The target is the IPT/TIG domain of calmodulin-binding transcription activator homolog 1 from Caenorhabditis elegans.

Target sequence: EMTPSSSSLKGGQKMLVVGGYYRKGHEYKISFGRGRMMPAVLIHAGVLSCVIPPSAKPEVVQIRVFCNGQAISTASEFTYE

Starting nanobody, numbered sequentially along the chain: QVQLVETGGGSVQAGDSLTLSCAASERLINATFMGWYRQVPGKEREPVAALMIRSGRTNYADSVEGRFTISRDNAKNTMYLRMSSLKPEDTAVYYCAAYQYDSRGELVSYWGQGTQVTVSS

Co-folded model of the target and the binder:
Amino acid sequence: EMTPSSSSLKGGQKMLVVGGYYRKGHEYKISFGRGRMMPAVLIHAGVLSCVIPPSAKPEVVQIRVFCNGQAISTASEFTYE
Amino acid sequence: QVQLVETGGGSVQAGDSLTLSCAASERLINATFMGWYRQVPGKEREPVAALMIRSGRTNYADSVEGRFTISRDNAKNTMYLRMSSLKPEDTAVYYCAAYQYDSRGELVSYWGQGTQVTVSS
Repeated sequence: EMTPSSSSLKGGQKMLVVGGYYRKGHEYKISFGRGRMMPAVLIHAGVLSCVIPPSAKPEVVQIRVFCNGQAISTASEFTYE
Repeated sequence: QVQLVETGGGSVQAGDSLTLSCAASERLINATFMGWYRQVPGKEREPVAALMIRSGRTNYADSVEGRFTISRDNAKNTMYLRMSSLKPEDTAVYYCAAYQYDSRGELVSYWGQGTQVTVSS
């Protein structure tokens, strides 16, 4: 579960990613397409938060969650408008 | 502005059950999620249980899964934490919190003042 699933090109707002297996004591990051890795903070049981990075153009990118450098999620779509 | 008030804390013995309530001054229909944290003096505040408002999904910390149940009564604008099979390790101040996006899209949180739960062996 991901909210929001879209943003303006400026980014800067927080996104929440909800899953069942996020645990404290690990380093989480969230990728927005290729090459944009944003640090993520575990703010509640199963709830990660990260800042949405800016984009140069309207596009649909794939979101992936990484734990200690390893991808642990399937890709989800995120739209820049 | 949202105000949250916890009630239901107290002293109980190991193995007992206790239900905490979190009453909100305004409807939390716009909250993204609500939940409970707890804090033992000298330690960081830790998550306990979360409820995603739109989907109804619940998540629990590993230490309480299977023993605690978070729920909401939308008509009473109240969130609950039913705690069963309590252990001395559950002794803490319990806080309820709600998270919502403001008009600028920033994620803001509202917190109660906390209620003490003490579990004796």

Every structure and binding change here is a computational prediction, not a measurement.

## S55T

Does S55T improve the nanobody's affinity for the target?

Prediction: No, affinity holds about steady. Ser55 in CDR2 hydrogen-bonds to the target's Glu1. Threonine keeps that bond and adds some packing against the same residue, to no clear benefit, so serine stays.

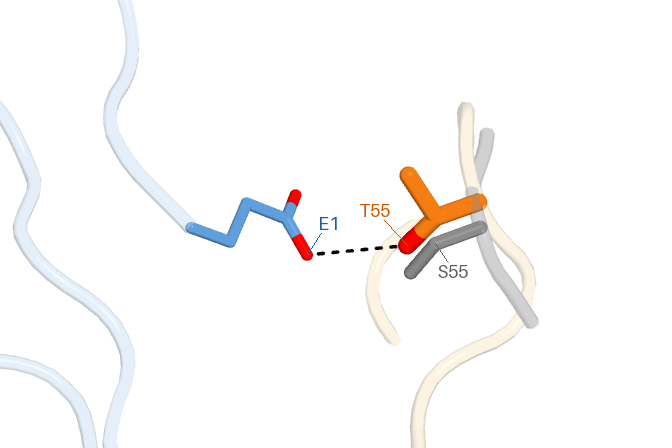
S55T beside the target's Glu1, with the old side chain in gray, the new one in orange and target residues in blue. Only one of the repeated predictions is pictured each time, with dashes for its possible hydrogen bonds; the text goes by what most predictions agree on, which may be fewer bonds.

## A50S

Could A50S boost binding?

Prediction: No, it likely reduces binding. Ala50 in CDR2 rests against the target's His44, and with serine the model cannot place the nanobody reliably. A hydroxyl may be costly to bury here. We keep alanine.

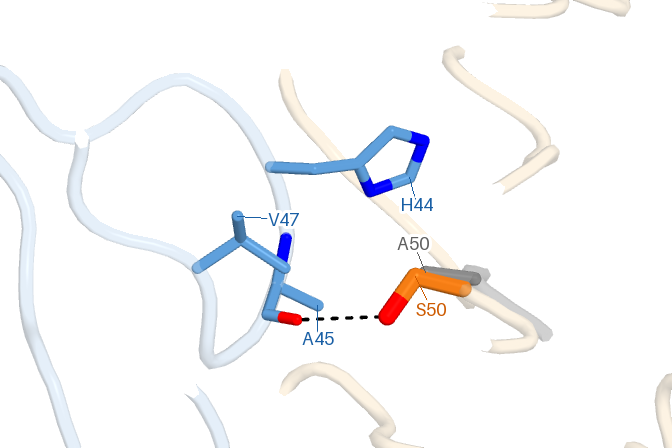
A50S with the target's His44, Ala45 and Val47.

## Y101F

How does Y101F stack up against the best design so far?

Prediction: Ahead of it. Tyr101 in CDR3 hydrogen-bonds to the target's backbone at Thr3 and Lys14. Phenylalanine gives up those bonds and instead lies against Thr3, Lys14 and Leu16. Nearby, the binder's Gly105 gains a backbone-to-backbone hydrogen bond with the target's Lys14, and Glu106 a salt bridge to it, while the binder's Ala49 loses its backbone bond to the target's His44.

Removing the hydroxyl seems to let the ring settle onto a nonpolar patch. Y101F is carried forward.

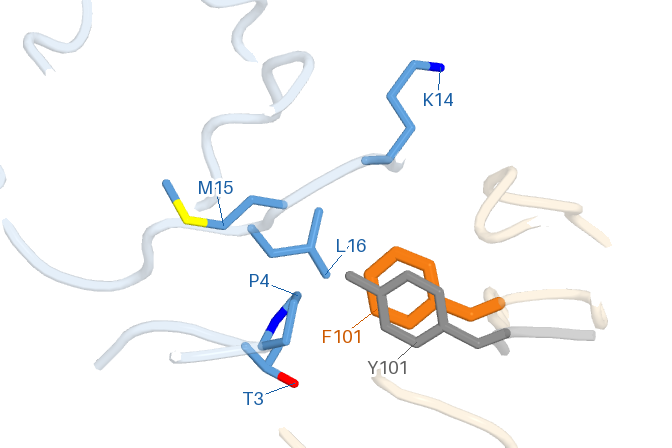
Y101F with the target's Thr3, Pro4, Lys14, Met15 and Leu16.

## A31L and E106Q

Do A31L and E106Q together weaken binding?

Prediction: No, they strengthen it. Position 31 in CDR1 makes no lasting contact with the target as either residue. In CDR3, Gln106 trades glutamate's salt bridge with the target's Lys14 for a hydrogen bond to the backbone of Gly12. The binder's Arg57 also gains a salt bridge to the target's Glu1, while its Thr32 loses touch with the target's Leu16.

Exposed salt bridges are often worth little, which may make the trade affordable, but neither mutation can be credited alone. Both are kept.

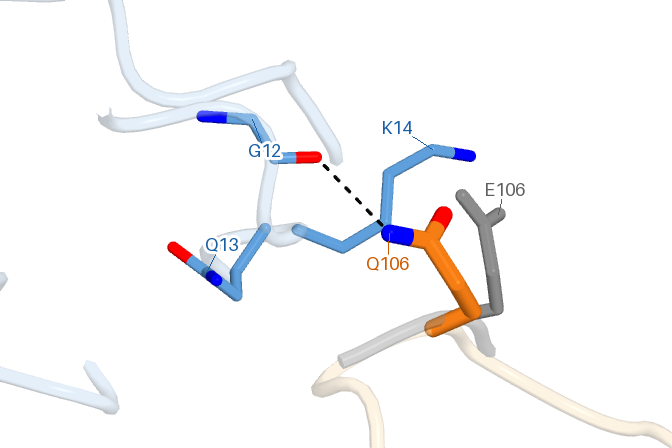
E106Q with the target's Gly12, Gln13 and Lys14.

## G105T

Does G105T improve affinity?

Prediction: No, affinity drops sharply. Threonine touches the target's Gln13, but the backbone hydrogen bond from Gly105 to the target's Lys14 is gone. CDR3 may need glycine's flexibility or small size to bring the backbones together, so glycine stays.

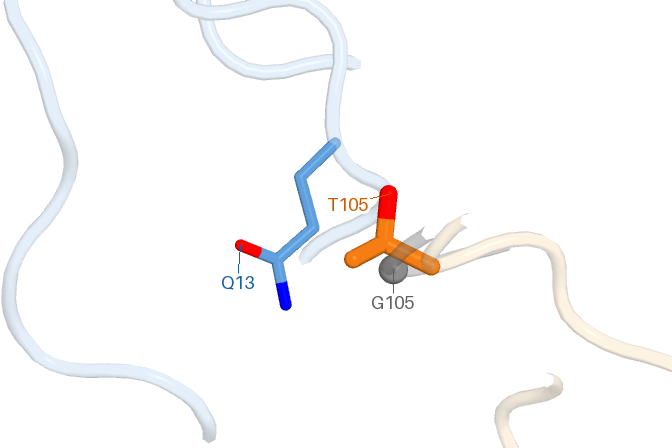
G105T beside the target's Gln13.

## F101Y

Could F101Y boost binding in the current design?

Prediction: No, it likely reduces binding. Tyrosine recovers its hydrogen bonds to the target's backbone at Thr3 and Lys14, but of phenylalanine's packing with Thr3, Lys14 and Leu16 it keeps only Lys14. The binder's Leu107 moves against the target's Leu16, and its Trp36 loses a backbone bond to the target's His44.

Run in either direction, this swap suggests that nonpolar contact is worth more here than the hydroxyl's bonds. Phe101 stays.

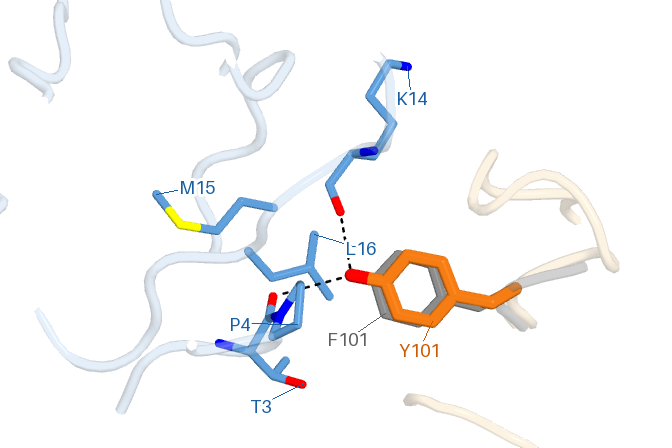
F101Y with the target's Thr3, Pro4, Lys14, Met15 and Leu16.

## A50T

How does A50T compare with the best design so far?

Prediction: Far behind it. Where alanine simply leans on the target's His44, threonine contacts His44, Ala45 and Val47 and hydrogen-bonds to His44 and the Ala45 backbone. Those added contacts do not explain the loss. Together with serine, the result suggests a tight spot that tolerates extra bulk or polarity poorly. Ala50 remains.

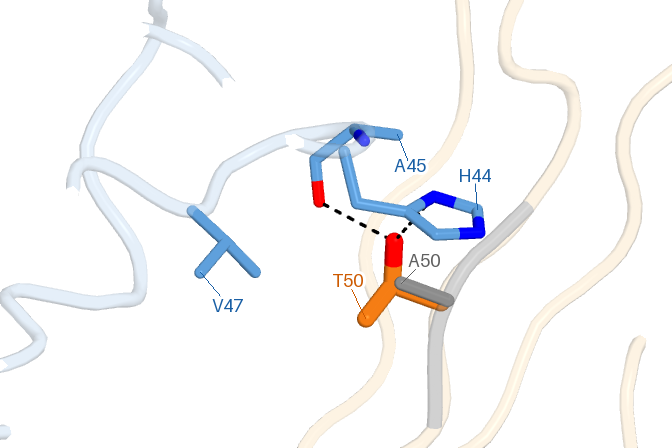
A50T with the target's His44, Ala45 and Val47.

## A50R and L107F

Do A50R and L107F weaken binding?

Prediction: Yes, severely. Ala50 sits against the target's His44, while Leu107 in CDR3 only grazes the target's Lys14, Leu16 and Ile43. With both enlarged, no dependable binding position emerges. A long, charged arginine looks hard to fit where even serine fares poorly, though Phe107 may share the blame. Neither is kept.

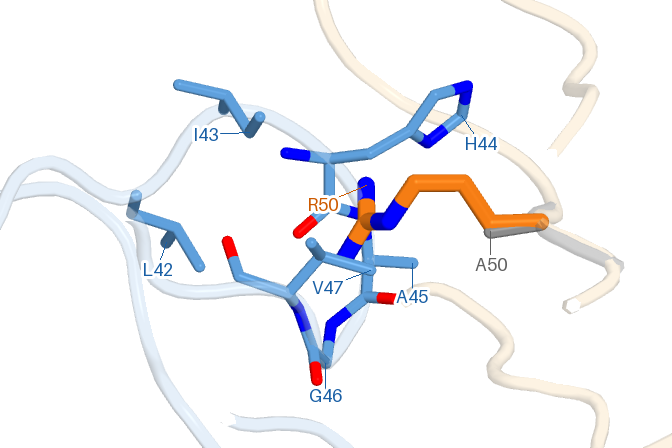
A50R laid onto the earlier design's pose, with the target's Leu42 through Val47.

## S55D and R57Y

Does pairing S55D with R57Y improve affinity?

Prediction: No, affinity falls steeply. In CDR2, Ser55 hydrogen-bonds to the target's Glu1, and Arg57 forms a salt bridge with it while lying across Val18 and Gly19. The variant yields no trustworthy complex. Adding a negative charge and removing a positive one beside a glutamate could cause repulsion, but the two effects cannot be separated. Both mutations are dropped.

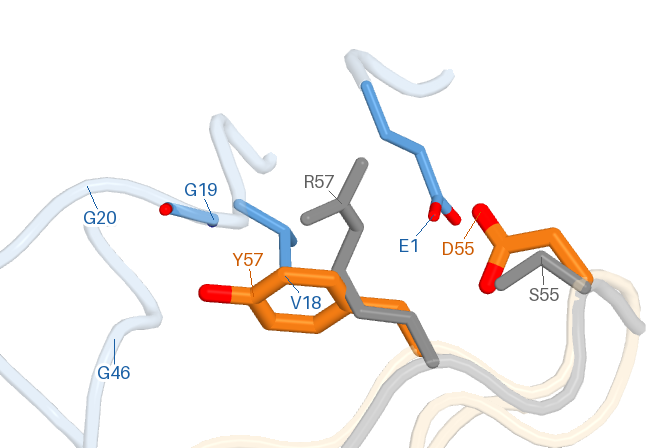
S55D and R57Y laid onto the earlier design's pose, with the target's Glu1, Val18, Gly19, Gly20 and Gly46.

## I29S and M52F

Could I29S with M52F boost binding?

Prediction: No, the pair likely reduces it. Position 29 in CDR1 has no persistent target contact before or after. Met52 in CDR2 touches the target's Glu1 and Val18, whereas phenylalanine touches Val18 and Val47. Other contacts shift too, including a new salt bridge from the binder's Glu44 to the target's Lys24.

The contacts offer no clear explanation. A rigid ring may fit less well than methionine, or losing isoleucine may unsettle CDR1. We keep neither mutation.

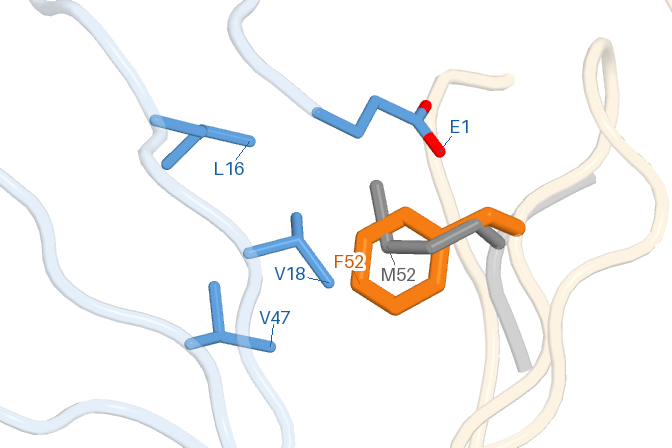
M52F with the target's Glu1, Leu16, Val18 and Val47.

## Q106L and L107V

How does the Q106L and L107V variant measure up to the best design so far?

Prediction: Well behind it. The model finds no convincing way to dock this variant. Leucine cannot make Gln106's side-chain hydrogen bond to the target's Gly12 backbone, and valine shortens a residue that only just reaches the target's Lys14, Leu16 and Ile43. Either could weaken CDR3's hold, and both are discarded.

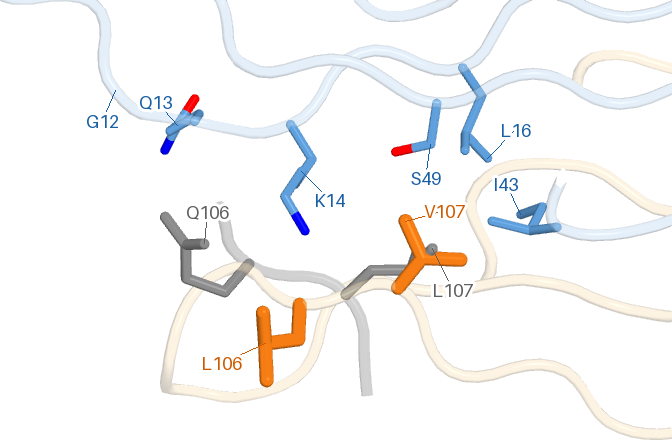
Q106L and L107V with the target's Gly12, Gln13, Lys14, Leu16, Ile43 and Ser49.

## G35S

Does G35S weaken binding?

Prediction: No, binding looks about the same. Gly35 in CDR1 just brushes the target's His44, and serine makes fuller contact. The binder gains backbone hydrogen bonds from Val48 and Ala49 to the target's His44, and from Tyr60 to the target's Arg23. However, its Phe33 and Asn59 lose packing with the target's His44 and Ala45, respectively. These changes may cancel out, and glycine stays.

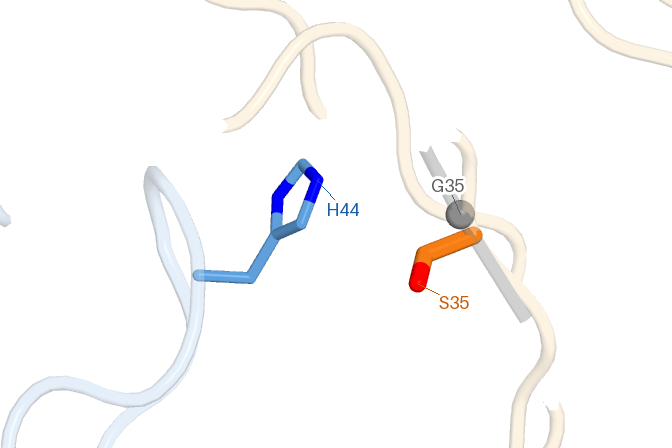
G35S beside the target's His44.

## R57Q

Does R57Q improve affinity?

Prediction: No, affinity is essentially unchanged. Glutamine gives up arginine's salt bridge to the target's Glu1 and only skims Glu1, Val18 and Gly19. Arginine's contacts apparently contribute little on balance, but with no gain from the swap, it stays.

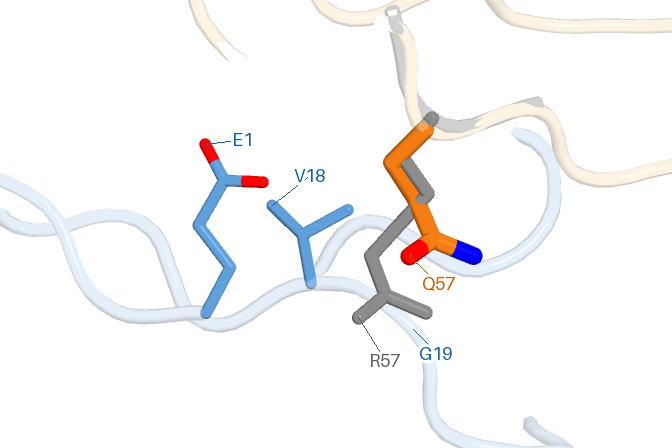
R57Q with the target's Glu1, Val18 and Gly19.

## F33Y

Could F33Y boost binding?

Prediction: No, it likely cuts binding drastically. Phe33 in CDR1 nestles among the target's Leu16, Ile43, His44 and Val47. With tyrosine, the binding position becomes uncertain. This largely hydrophobic patch probably has little room for a hydroxyl, or no good partner for one. The mutation is dropped.

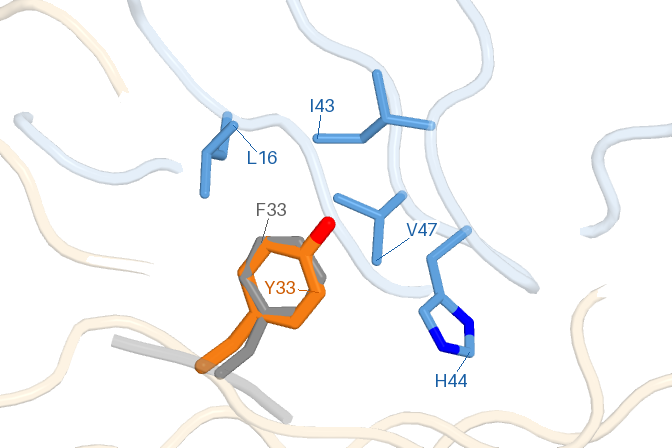
F33Y with the target's Leu16, Ile43, His44 and Val47.

## R57N

Where does R57N stand against the best design so far?

Prediction: Roughly level. Asparagine replaces the salt bridge to the target's Glu1 with a hydrogen bond and no longer covers Val18 and Gly19. The binder's Trp36 also loses its backbone bond to the target's His44. As with glutamine, a positive charge seems optional here. Arg57 is retained.

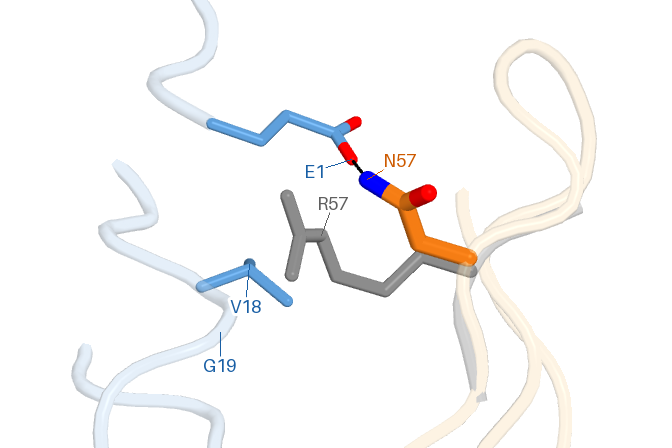
R57N with the target's Glu1, Val18 and Gly19.

## F101G

Does F101G weaken binding?

Prediction: Yes, greatly. Glycine removes the ring that covers the target's Thr3, Lys14 and Leu16, and the model no longer settles on a credible complex. The ring is probably an anchor, and glycine may also loosen CDR3. Phe101 is kept.

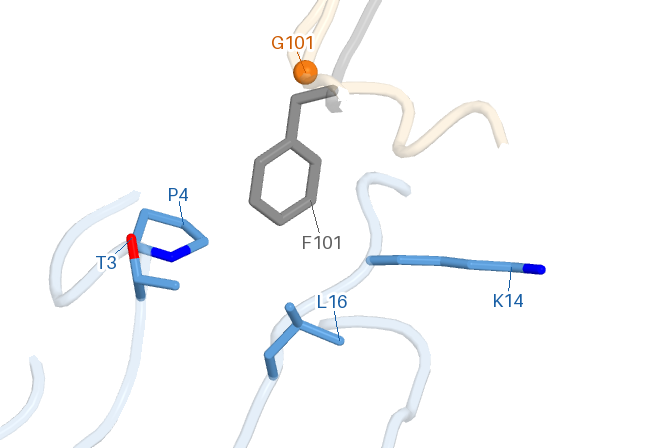
F101G with the target's Thr3, Pro4, Lys14 and Leu16.

## G35E and F101V

Do G35E and F101V together improve affinity?

Prediction: No, affinity drops heavily. No reliable bound arrangement appears. Glutamate brings bulk and charge to where Gly35 skirts the target's His44, and valine is probably too short to span the target's Thr3, Lys14 and Leu16 as Phe101 does. Either could be responsible, and neither is adopted.

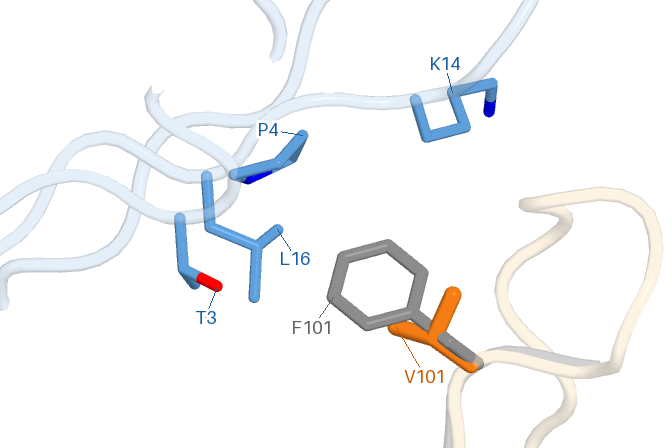
F101V laid onto the earlier design's pose, with the target's Thr3, Pro4, Lys14 and Leu16.

## S55A and F101M

Could S55A with F101M boost binding?

Prediction: No, binding likely falls a long way. Alanine loses Ser55's hydrogen bond to the target's Glu1. Methionine holds on to the target's Lys14 but loses the ring's contact with Thr3 and Leu16. The salt bridge between the binder's Asp62 and the target's Arg23 also disappears. This fits a need for a broad, flat side chain at 101, although S55A may contribute. Both are set aside.

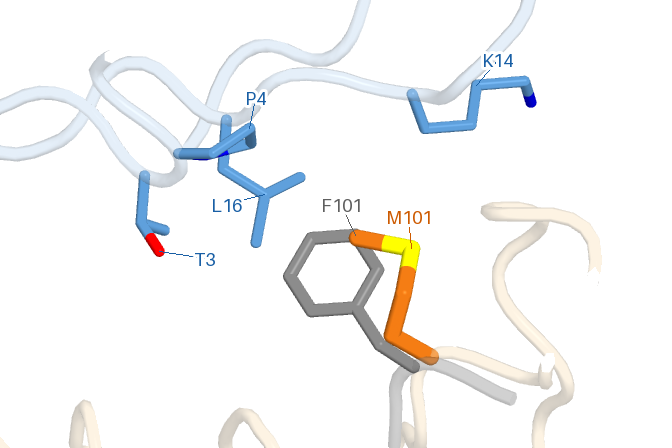
F101M with the target's Thr3, Pro4, Lys14 and Leu16.

## F33L

How does F33L stack up against the best design so far?

Prediction: Ahead of it. Leucine keeps phenylalanine's contact with the target's His44 and Val47 but lets go of Leu16 and Ile43. The binder's Glu44 gains a salt bridge to the target's Lys24, while Trp36 loses its backbone bond to the target's His44 and Arg57 its salt bridge to the target's Glu1.

The contacts alone do not account for the gain. Given tyrosine's result, a smaller nonpolar side chain may simply sit more comfortably here. F33L is carried forward.

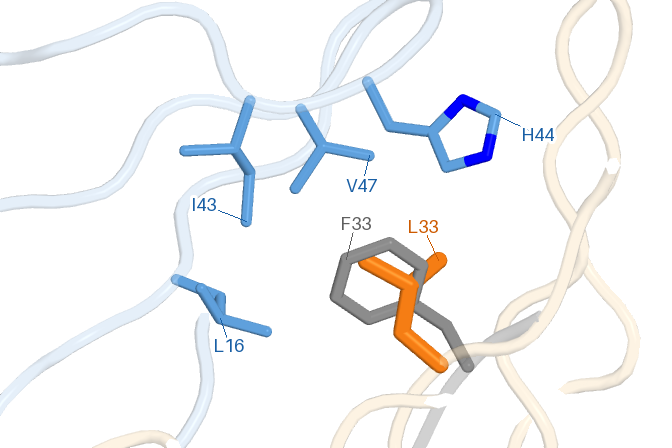
F33L with the target's Leu16, Ile43, His44 and Val47.

## What this target wants

The best design overall carries A31L, F33L, Y101F and E106Q. It has a confidently modelled interface and is predicted to bind far better than the starting nanobody.

Final sequence: QVQLVETGGGSVQAGDSLTLSCAASERLINLTLMGWYRQVPGKEREPVAALMIRSGRTNYADSVEGRFTISRDNAKNTMYLRMSSLKPEDTAVYYCAAYQFDSRGQLVSYWGQGTQVTVSS

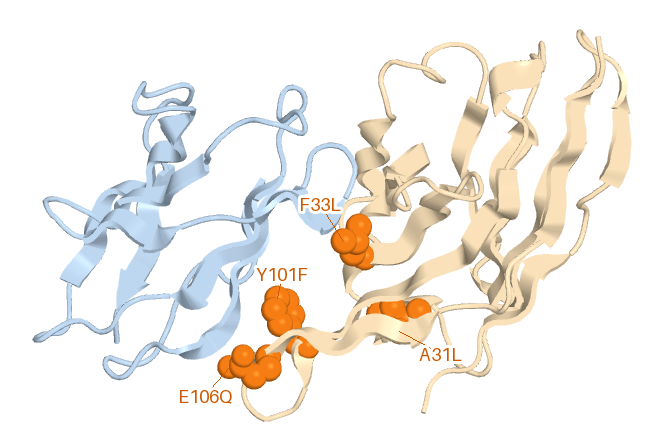
The final complex, with the target in pale blue, the binder in pale orange and side chains that differ from the start as orange spheres.

The predictions favor a close, mostly nonpolar fit around the target's His44, Ala45 and Val47, with leucine at binder position 33 and alanine at 50, alongside the framework's Tyr37 and Pro47. On the target's Thr3, Lys14 and Leu16, they favor phenylalanine at binder position 101. Gly105 supplies a backbone bond to the target's Lys14, and Gln106, which arrived together with Leu31, reaches the target's Gly12.

Near the target's Glu1 there is more freedom: serine or threonine works at binder position 55, and arginine, glutamine or asparagine at 57. The framework's Glu44 and Asp62 pair with the target's Lys24 and Arg23, though neither was mutated to test its worth.

The predictions argue against hydroxyls at binder positions 33, 50 and 101, against losing the ring at 101 or the glycine at 105, and, more tentatively, against negative charge next to the target's Glu1. On this surface, a good fit appears to matter more than extra hydrogen bonds.